Side-chain replacements in a nanobody against a polymerase nucleotidyl transferase domain

The binder covered one face of a helix on its target, together with neighbouring loops and the start of a strand. That target was a polymerase nucleotidyl transferase domain-containing protein from Candidatus Acetothermia bacterium, and the binder was a nanobody of 115 residues. All structures and binding effects described here were computed, and would need testing by experiment.

Target sequence: MKLLPEEKDWLDSFIGGIRRSFPGALERVMVFGSKARDDANHDSDLDVLVVLRGNEELKSRIRLLGYDLALGKDVVPSIVVYTVQEIEQRREHRSAFVEAVEREGVVVS

Starting nanobody sequence: QVQLVESGGGLVQAGGSLRLSCAASGFTNDNRFVAWYRQAPGKEREWVAAILFSDGATKYADSVKGRFTISRDNAKNTVYLQMNSLKPEDTAVYYCYVMYGRRYWGQGTQVTVSA

Backbone model:
Amino acid sequence: MKLLPEEKDWLDSFIGGIRRSFPGALERVMVFGSKARDDANHDSDLDVLVVLRGNEELKSRIRLLGYDLALGKDVVPSIVVYTVQEIEQRREHRSAFVEAVEREGVVVS
Amino acid sequence: QVQLVESGGGLVQAGGSLRLSCAASGFTNDNRFVAWYRQAPGKEREWVAAILFSDGATKYADSVKGRFTISRDNAKNTVYLQMNSLKPEDTAVYYCYVMYGRRYWGQGTQVTVSA
Repeated sequence: MKLLPEEKDWLDSFIGGIRRSFPGALERVMVFGSKARDDANHDSDLDVLVVLRGNEELKSRIRLLGYDLALGKDVVPSIVVYTVQEIEQRREHRSAFVEAVEREGVVVS
Repeated sequence: QVQLVESGGGLVQAGGSLRLSCAASGFTNDNRFVAWYRQAPGKEREWVAAILFSDGATKYADSVKGRFTISRDNAKNTVYLQMNSLKPEDTAVYYCYVMYGRRYWGQGTQVTVSA
């Protein structure tokens, strides 16, 4: 998996921001989609899954944090946020999204 | 194809109000980040206000907090910027910006605030 310098900088800032603002909430962060498969082109976005240990109320706050950090930068994130419980439930129901992310995704935190 | 059309700009006296609209088409779901930027003559384009279209969560630049309100109308696929207590320093071209798989910019709408 190769990220552009601006994408790597954004991703590091995003993970750090989550940890500072919501200590103990983060279970893991994964990159998925074309960046994870190494088939991205110049126009590909950066697909990120954030997995939270349980506090569903943080989803929109985390998405806003990530998009705010991308404002004015040369990065286009696409941020999905699920709890561990939601991931487990969707896996049990054979969610195509969860199966693809677990097959092709790269854990980055 | 995604299209963004801004409207609602104009000339207004200081202390007055305007409401900008960003009508969007071509999106297939509500999972988008929408922002208003502005650019005054000779200055860099700056972020003003943002909204997550799916749940309505908002954020504002410090220079406009308490004066500007961003909102959305899901049925009309439109984002609004209500600008109250306008100051000459708010004079700029205002741009609708959408992040949804890629970046989309509107053509801009002029806001002019006279003393």

Residues are numbered sequentially along each chain, without an antibody numbering scheme, and belong to the binder unless identified as the target's. CDR1, CDR2 and CDR3 are the nanobody's variable regions. Each mutant was made from, and compared with, the best design up to that point, called the template.

1. For Ser54 to Asn with Thr58 to Ser, both in CDR2, the predicted change in binding was an increase. Ser54 had only grazed target Arg63, whereas the longer asparagine formed a hydrogen bond with it. Position 58 stayed at the fringe of target Leu64. The new bond was a plausible source of the gain, although the replacements were not tested separately. Both entered the template.

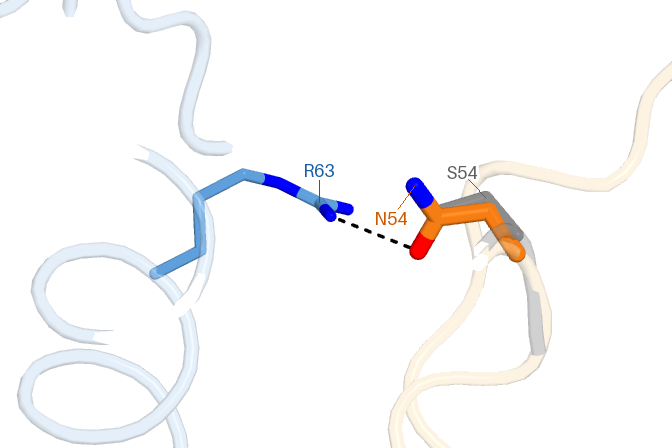
Ser54 to Asn beside target Arg63, with the old side chain in gray, the new one in orange and the target in blue. In every panel, a dashed line is a polar contact in that particular model; some don't hold up in repeat predictions, and the text doesn't count them.

2. Leu52 to Asn, in CDR2, was predicted to make the nanobody bind much worse. Leucine had rested against Ser60, Arg63, Leu64 and Tyr67 of the target helix, and the mutant could not be placed reliably on the target. Asparagine is similar in size but polar, which suggested that this site needed a nonpolar side chain. Leu52 was kept.

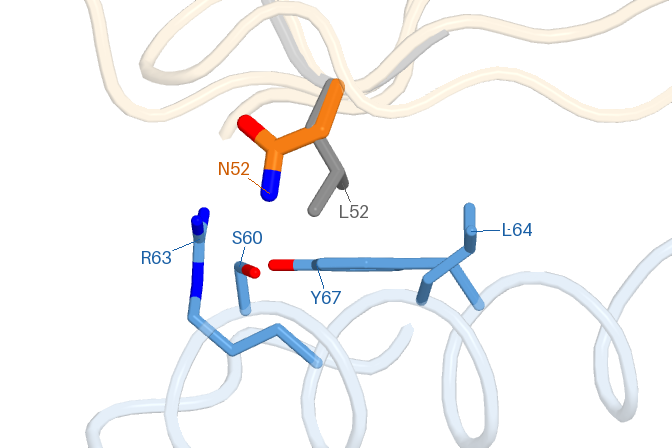
Leu52 to Asn, overlaid on the template's pose, with target Ser60, Arg63, Leu64 and Tyr67.

3. The computed verdict on Leu52 to Met was reduced binding. Methionine still lay against target Arg63, Leu64 and Tyr67 but no longer against Ser60. Phe33 gained contact with target Leu64, while Asn31 and Asn54 lost their hydrogen bonds to target Arg63. Nonpolar character alone was apparently insufficient, and the branched shape of leucine may have fitted better. The template was unchanged.

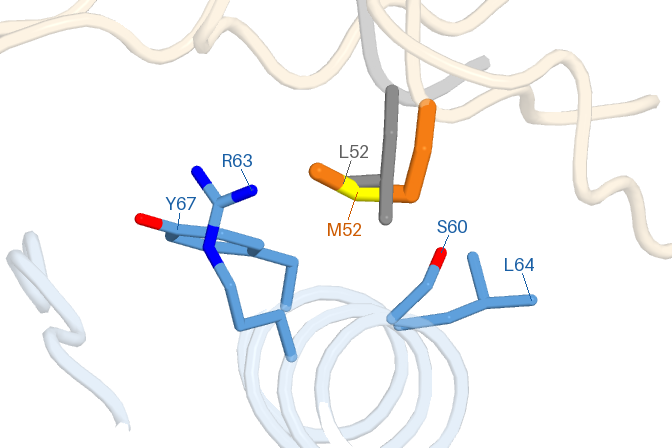
Leu52 to Met among target Ser60, Arg63, Leu64 and Tyr67.

4. After Gly101 to Lys, in CDR3, the nanobody was predicted to bind more tightly. Glycine had merely skirted target Asp43, Asp45 and Val76, whereas lysine lay against Asp45. A positive side chain may have suited this acidic loop, although no salt bridge appeared. Arg103 also gained a hydrogen bond to the backbone of target Lys73, and Asn31 lost its bond to target Arg63. Lys101 was carried forward.

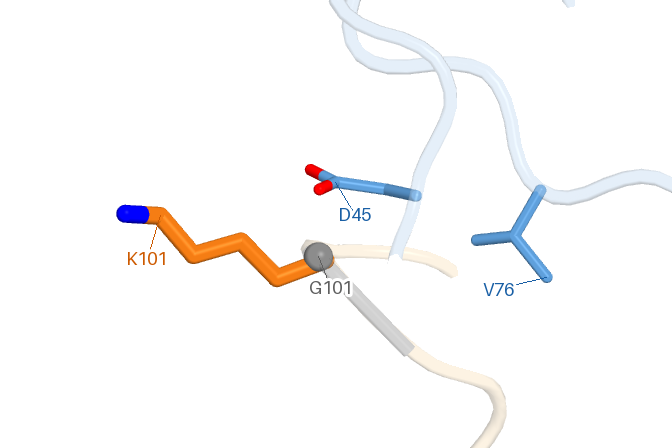
Gly101 to Lys near target Asp45 and Val76.

5. The mutant combining Phe33 to Asp, in CDR1, with Leu52 to Gly was expected to bind far less tightly than the template. The original side chains had together covered the target helix from Ser60 to Leu71, both touching Leu64 and Tyr67. Without them, no dependable pose emerged. Placing a charge against this largely nonpolar surface and removing the leucine side chain could each have been costly. Neither replacement was kept.

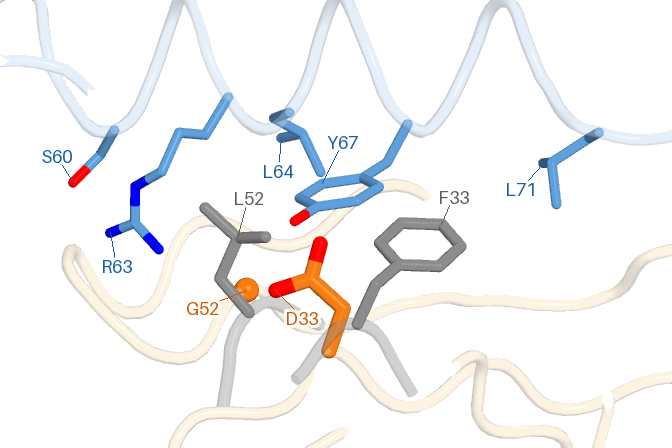
Phe33 to Asp and Leu52 to Gly, overlaid on the template's pose, with target Ser60, Arg63, Leu64, Tyr67 and Leu71.

6. For Phe33 to Leu, Leu52 to Phe and Arg103 to Gly, the predicted change in binding was a decrease. The nanobody adopted a different pose. Leu33 retained target Tyr67 and Leu71 but lost Leu64, and Phe52 left the leucine's site for target Asp68. In CDR3, the arginine's contacts with target Lys73, Asp74 and Val76 gave way to hydrogen bonds from the glycine backbone to target Tyr67 and Ser78. No single cause could be assigned, and the mutant was discarded.

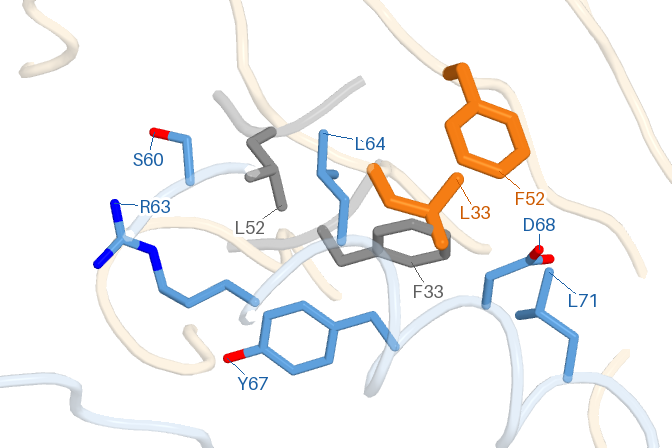
Phe33 to Leu and Leu52 to Phe with target Ser60, Arg63, Leu64, Tyr67, Asp68 and Leu71.

7. Tyr100 to Gln, Lys101 to Gly and Arg103 to Gln, all in CDR3, were together predicted to make the nanobody bind worse. Position 100 made no lasting contact in either form. Gly101 gave up the packing against target Asp45, undoing the replacement in mutant 4. Gln103 still touched target Val76 but lacked the salt bridge to Asp74 and the bond to the Lys73 backbone. Removing positive charge near these acidic loops probably contributed. The template stood.

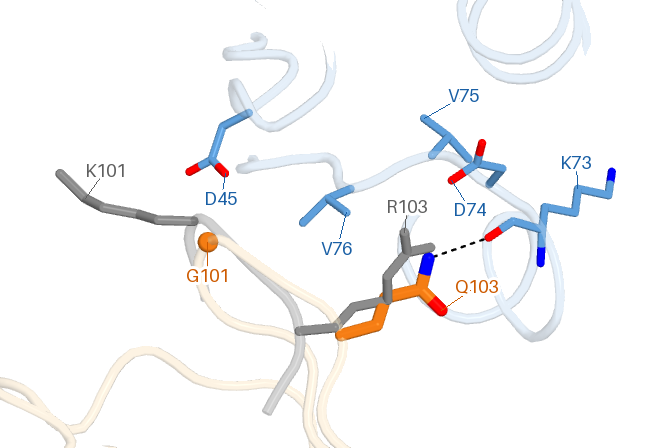
Arg103 to Gln and Lys101 to Gly with target Asp45, Lys73, Asp74, Val75 and Val76.

8. The computed verdict on Lys59 to Trp, in CDR2, was greatly reduced binding. Lysine had formed a salt bridge with target Asp68, whereas tryptophan lay against target Leu64. This mutant alone could not show whether the lost charge or the bulky ring was responsible. Lys59 remained.

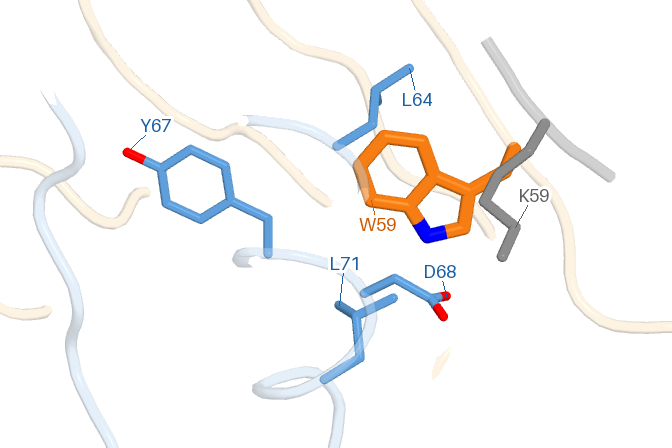
Lys59 to Trp near target Leu64, Tyr67, Asp68 and Leu71.

9. After Tyr97 to Phe, at the base of CDR3, the nanobody was predicted to bind more tightly. Tyrosine had only brushed target Leu71, but phenylalanine settled against it, presumably because a ring without a hydroxyl suited the nonpolar leucine. Arg103 meanwhile exchanged its salt bridge with target Asp74 for hydrogen bonds to the backbone of target Ala70 and Val75. Phe97 joined the template.

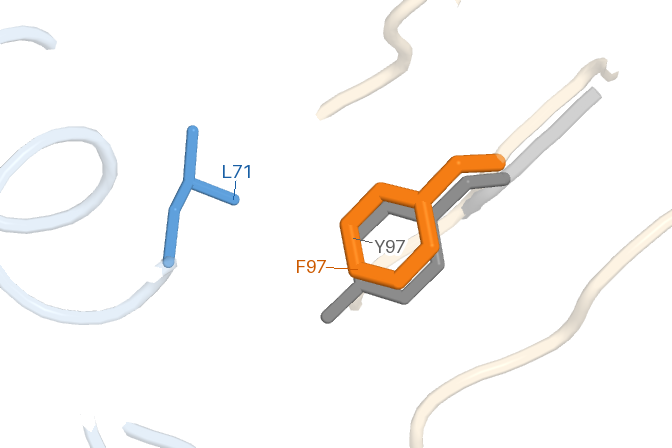
Tyr97 to Phe beside target Leu71.

10. The Ala57 to Leu mutant, altered in CDR2, was expected to bind about as well as the template. Alanine had made slight contact with target Ser60 and Leu64. Leucine pressed against both and reached target Arg61, but Leu52 lost its hold on target Arg63. The gain and loss may have cancelled, and Ala57 was retained.

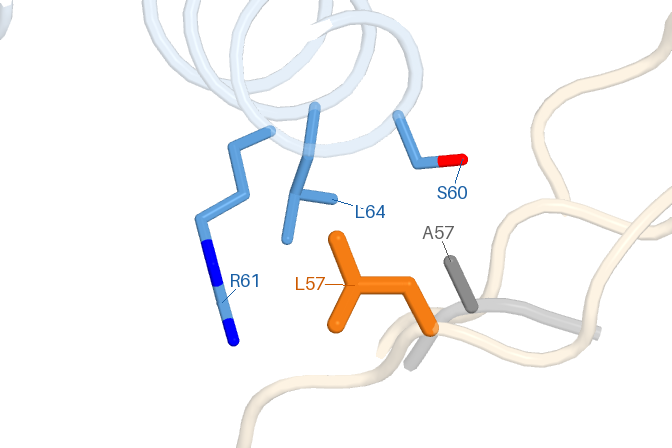
Ala57 to Leu with target Ser60, Arg61 and Leu64.

11. For Lys59 to Thr, the predicted change in binding was essentially none. The salt bridge to target Asp68 disappeared, and threonine only grazed target Leu64. The bridge thus seemed to be worth little, which pointed to the bulk of tryptophan as the likelier difficulty in mutant 8. The template kept its lysine.

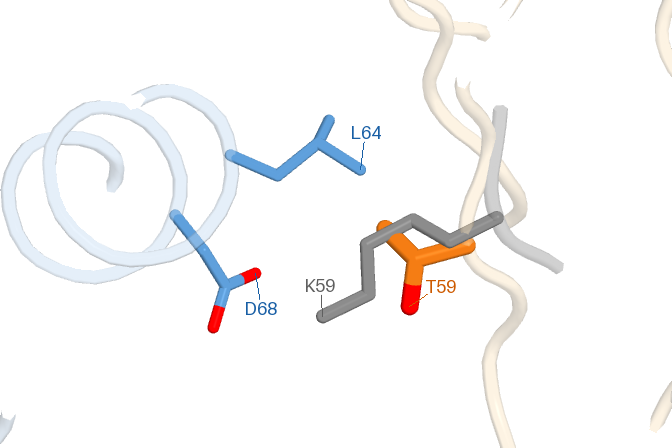
Lys59 to Thr near target Leu64 and Asp68.

12. Thr28 to Pro and Ala35 to Ile, in CDR1, together with Lys59 to Thr, were predicted to make the nanobody bind better. The pose shifted. Position 28 stayed clear of the target, but Ile35 reached target Leu64, which alanine had not. Thr59 lay against target Ser60, Arg61 and Leu64, and framework Tyr37 formed a hydrogen bond with target Asp68, formerly the lysine's partner. Phe33 moved from target Leu71 toward Ser60 and Arg63, while Leu52 left target Ser60 and Leu64. Because Thr59 alone had been neutral, the gain apparently required at least one CDR1 replacement. All three were carried forward.

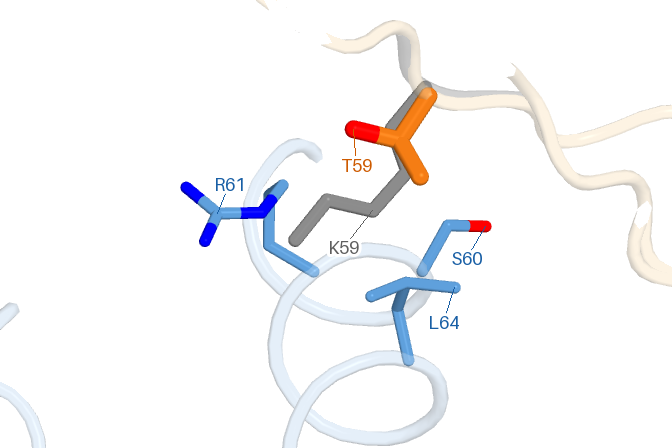
Lys59 to Thr with target Ser60, Arg61 and Leu64, the earlier binder overlaid on the mutant's pose.

13. The computed verdict on Thr59 to Lys was greatly reduced binding. Lysine recovered the salt bridge to target Asp68 but gave up the threonine's packing. The pose shifted, with Phe33 moving back toward target Leu71 and Tyr37 losing its bond to target Asp68. An exchange that had been neutral in mutant 11 now mattered greatly, probably because the template's new pose needed a short side chain here. Thr59 stayed.

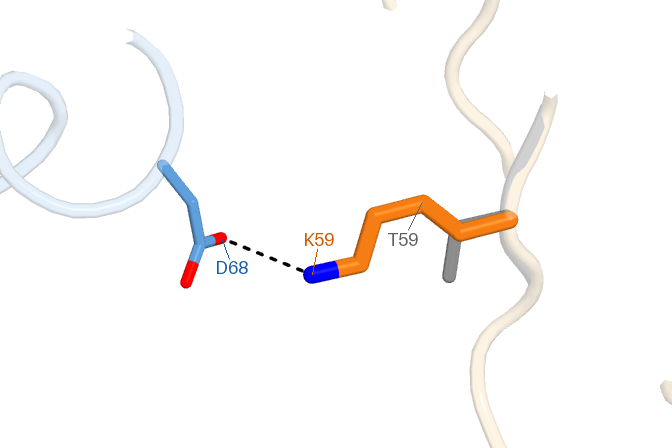
Thr59 to Lys beside target Asp68, the earlier binder overlaid on the mutant's pose.

14. After Ala50 to Pro, in CDR2, the nanobody was predicted to bind much more loosely. Proline made fuller contact with target Leu64 than alanine had, but its neighbours suffered. Leu52 lost target Arg63, Thr59 lost target Leu64, and the Ala57 backbone lost its hydrogen bond to target Ser60. Proline restricts the backbone and lacks an amide hydrogen, so it may have distorted CDR2. It was not kept.

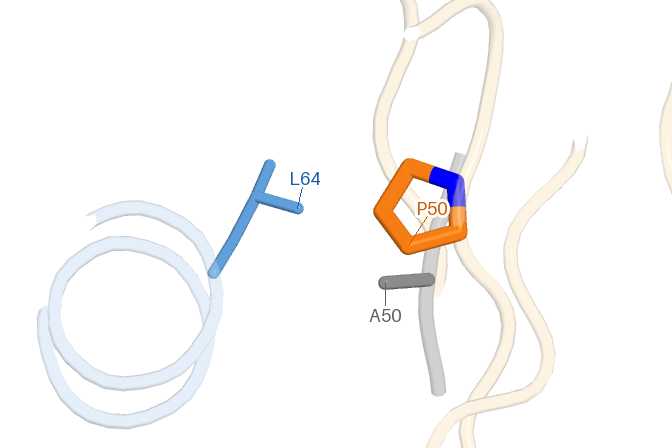
Ala50 to Pro beside target Leu64.

15. The mutant combining Ile35 to Ala, Thr59 to Lys and Arg102 to Gln was expected to bind less tightly than the template. Ala35 no longer reached target Leu64, Lys59 paired with target Asp68, and position 102 in CDR3 remained marginal to target Val76. The pose shifted, returning Phe33 and Trp47 to target Leu71. The loss was milder than in mutant 13, hinting that lysine was better tolerated alongside Ala35, although Gln102 complicated the comparison. The template was retained.

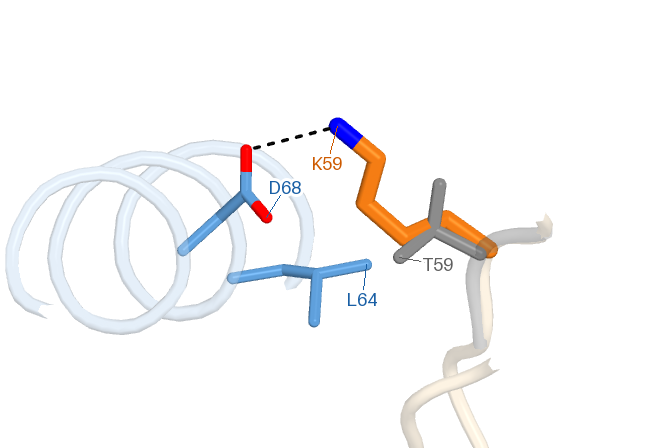
Thr59 to Lys with target Leu64 and Asp68, the earlier binder overlaid on the mutant's pose.

16. For Leu52 to Val, Phe97 to Tyr and Arg103 to Asn, the predicted change in binding was a large decrease. The shorter valine scarcely reached target Arg63, and Asn103 lost the arginine's bonds to the backbone of target Ala70, Lys73 and Val75. Tyr97 still lay against target Leu71, though it had been the poorer choice earlier. Ala57, Thr59 and Met99 also lost contacts. The damage could not be apportioned, and none of the replacements was kept.

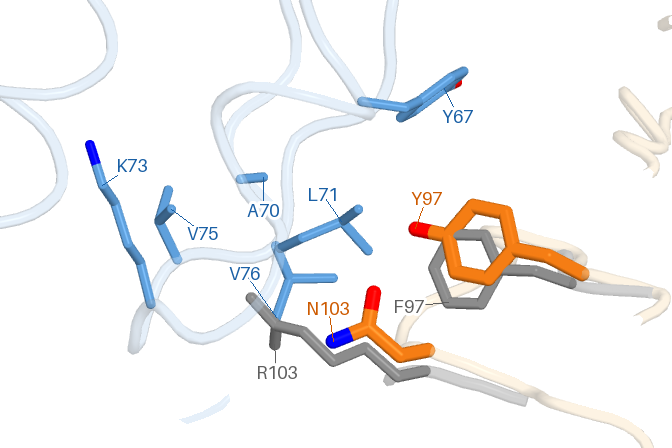
Arg103 to Asn and Phe97 to Tyr with target Tyr67, Ala70, Leu71, Lys73, Val75 and Val76.

17. Ile35 to Arg with Arg103 to Trp was predicted to make the nanobody bind much worse. Arg35 left target Leu64 to touch Leu71 and form a salt bridge with Asp68, while the pose shifted and Tyr37 lost its bond to that aspartate. Trp103 lay against target Lys73 and Val76 without reproducing the arginine's hydrogen bonds. The new contacts apparently could not make up for those they displaced, and the template stood.

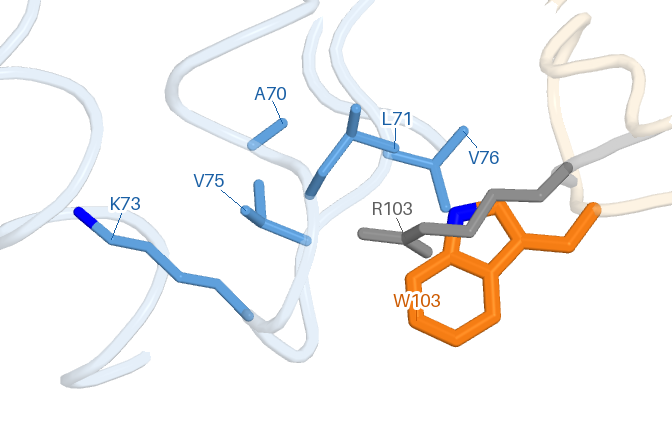
Arg103 to Trp with target Ala70, Leu71, Lys73, Val75 and Val76.

18. The computed verdict on Thr59 to Arg with Arg103 to Leu was greatly reduced binding. Like lysine, Arg59 paired with target Asp68, and the pose shifted so that Phe33 left target Ser60, Arg63 and Leu64 for Leu71. Leu103 touched target Val76, but its side chain could not donate hydrogen bonds to the target backbone. Either replacement might have caused the loss, and both were discarded.

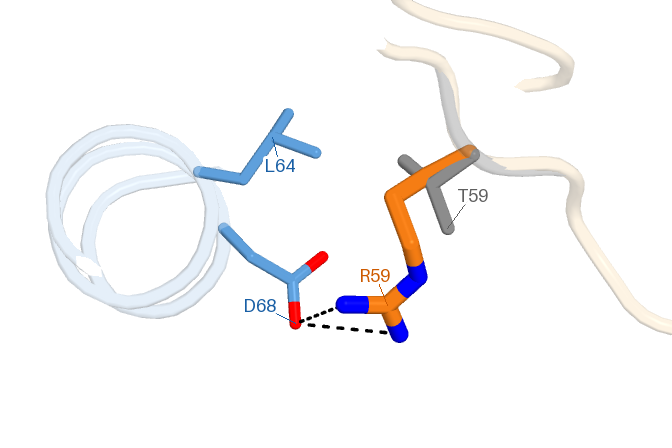
Thr59 to Arg with target Leu64 and Asp68, the earlier binder overlaid on the mutant's pose.

19. After Phe33 to Pro, Ser58 to Asn and Arg102 to Lys, the nanobody was predicted to bind much more loosely. Phenylalanine had spanned target Ser60, Arg63, Leu64 and Tyr67, whereas proline touched only Tyr67. Positions 58 and 102 had little or no contact before or after. Arg32 gained a salt bridge to target Asp45, but this did not compensate. Loss of the aromatic ring was the likeliest cause, though it was not isolated. The template was unchanged.

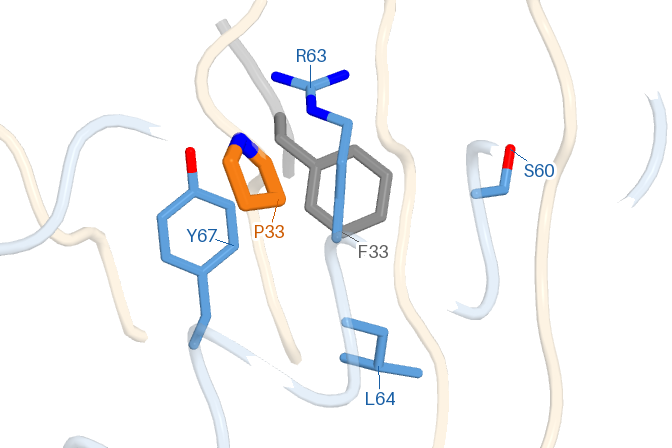
Phe33 to Pro with target Ser60, Arg63, Leu64 and Tyr67.

The best design overall was mutant 12, which was predicted to bind far better than the starting nanobody and had a confidently modelled interface. It differed from the start by Pro28, Ile35, Asn54, Ser58, Thr59, Phe97 and Lys101.

Final nanobody sequence: QVQLVESGGGLVQAGGSLRLSCAASGFPNDNRFVIWYRQAPGKEREWVAAILFNDGASTYADSVKGRFTISRDNAKNTVYLQMNSLKPEDTAVYYCFVMYKRRYWGQGTQVTVSA

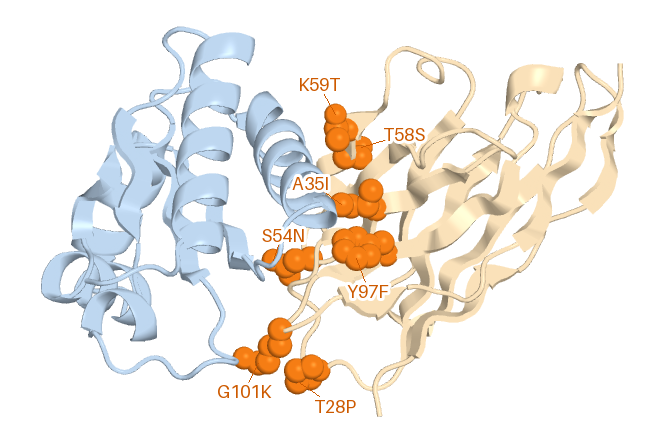
The whole final complex, with the target in pale blue, the binder in pale orange and side chains that differ from the start as orange spheres.

The predictions favored a binder that covered the target helix with closely fitting, mostly nonpolar side chains. The aromatic Phe33 spanned target Ser60 to Tyr67, Leu52 met target Arg63, and Ile35 and Trp47 lay on target Leu64. Phe97, Tyr37 and Trp105 gathered around target Leu71, while Met99 reached target Tyr67, Val76 and Pro77. In this pose, position 59 was best served by the short threonine, with target Asp68 left to the hydroxyl of Tyr37. In CDR3, the predictions favored lysine over glycine at 101 and arginine at 103, whose long side chain donated hydrogen bonds to the target backbone. Every mutant lacking Phe33 or Arg103 fared worse, although each carried other replacements too.

The predictions argued against polar or reshaped side chains at 52, proline at 50, the hydroxyl of tyrosine at 97, and long or bulky residues at 59. A salt bridge to target Asp68 or an extra local contact brought no predicted benefit when it came at the expense of the surrounding fit.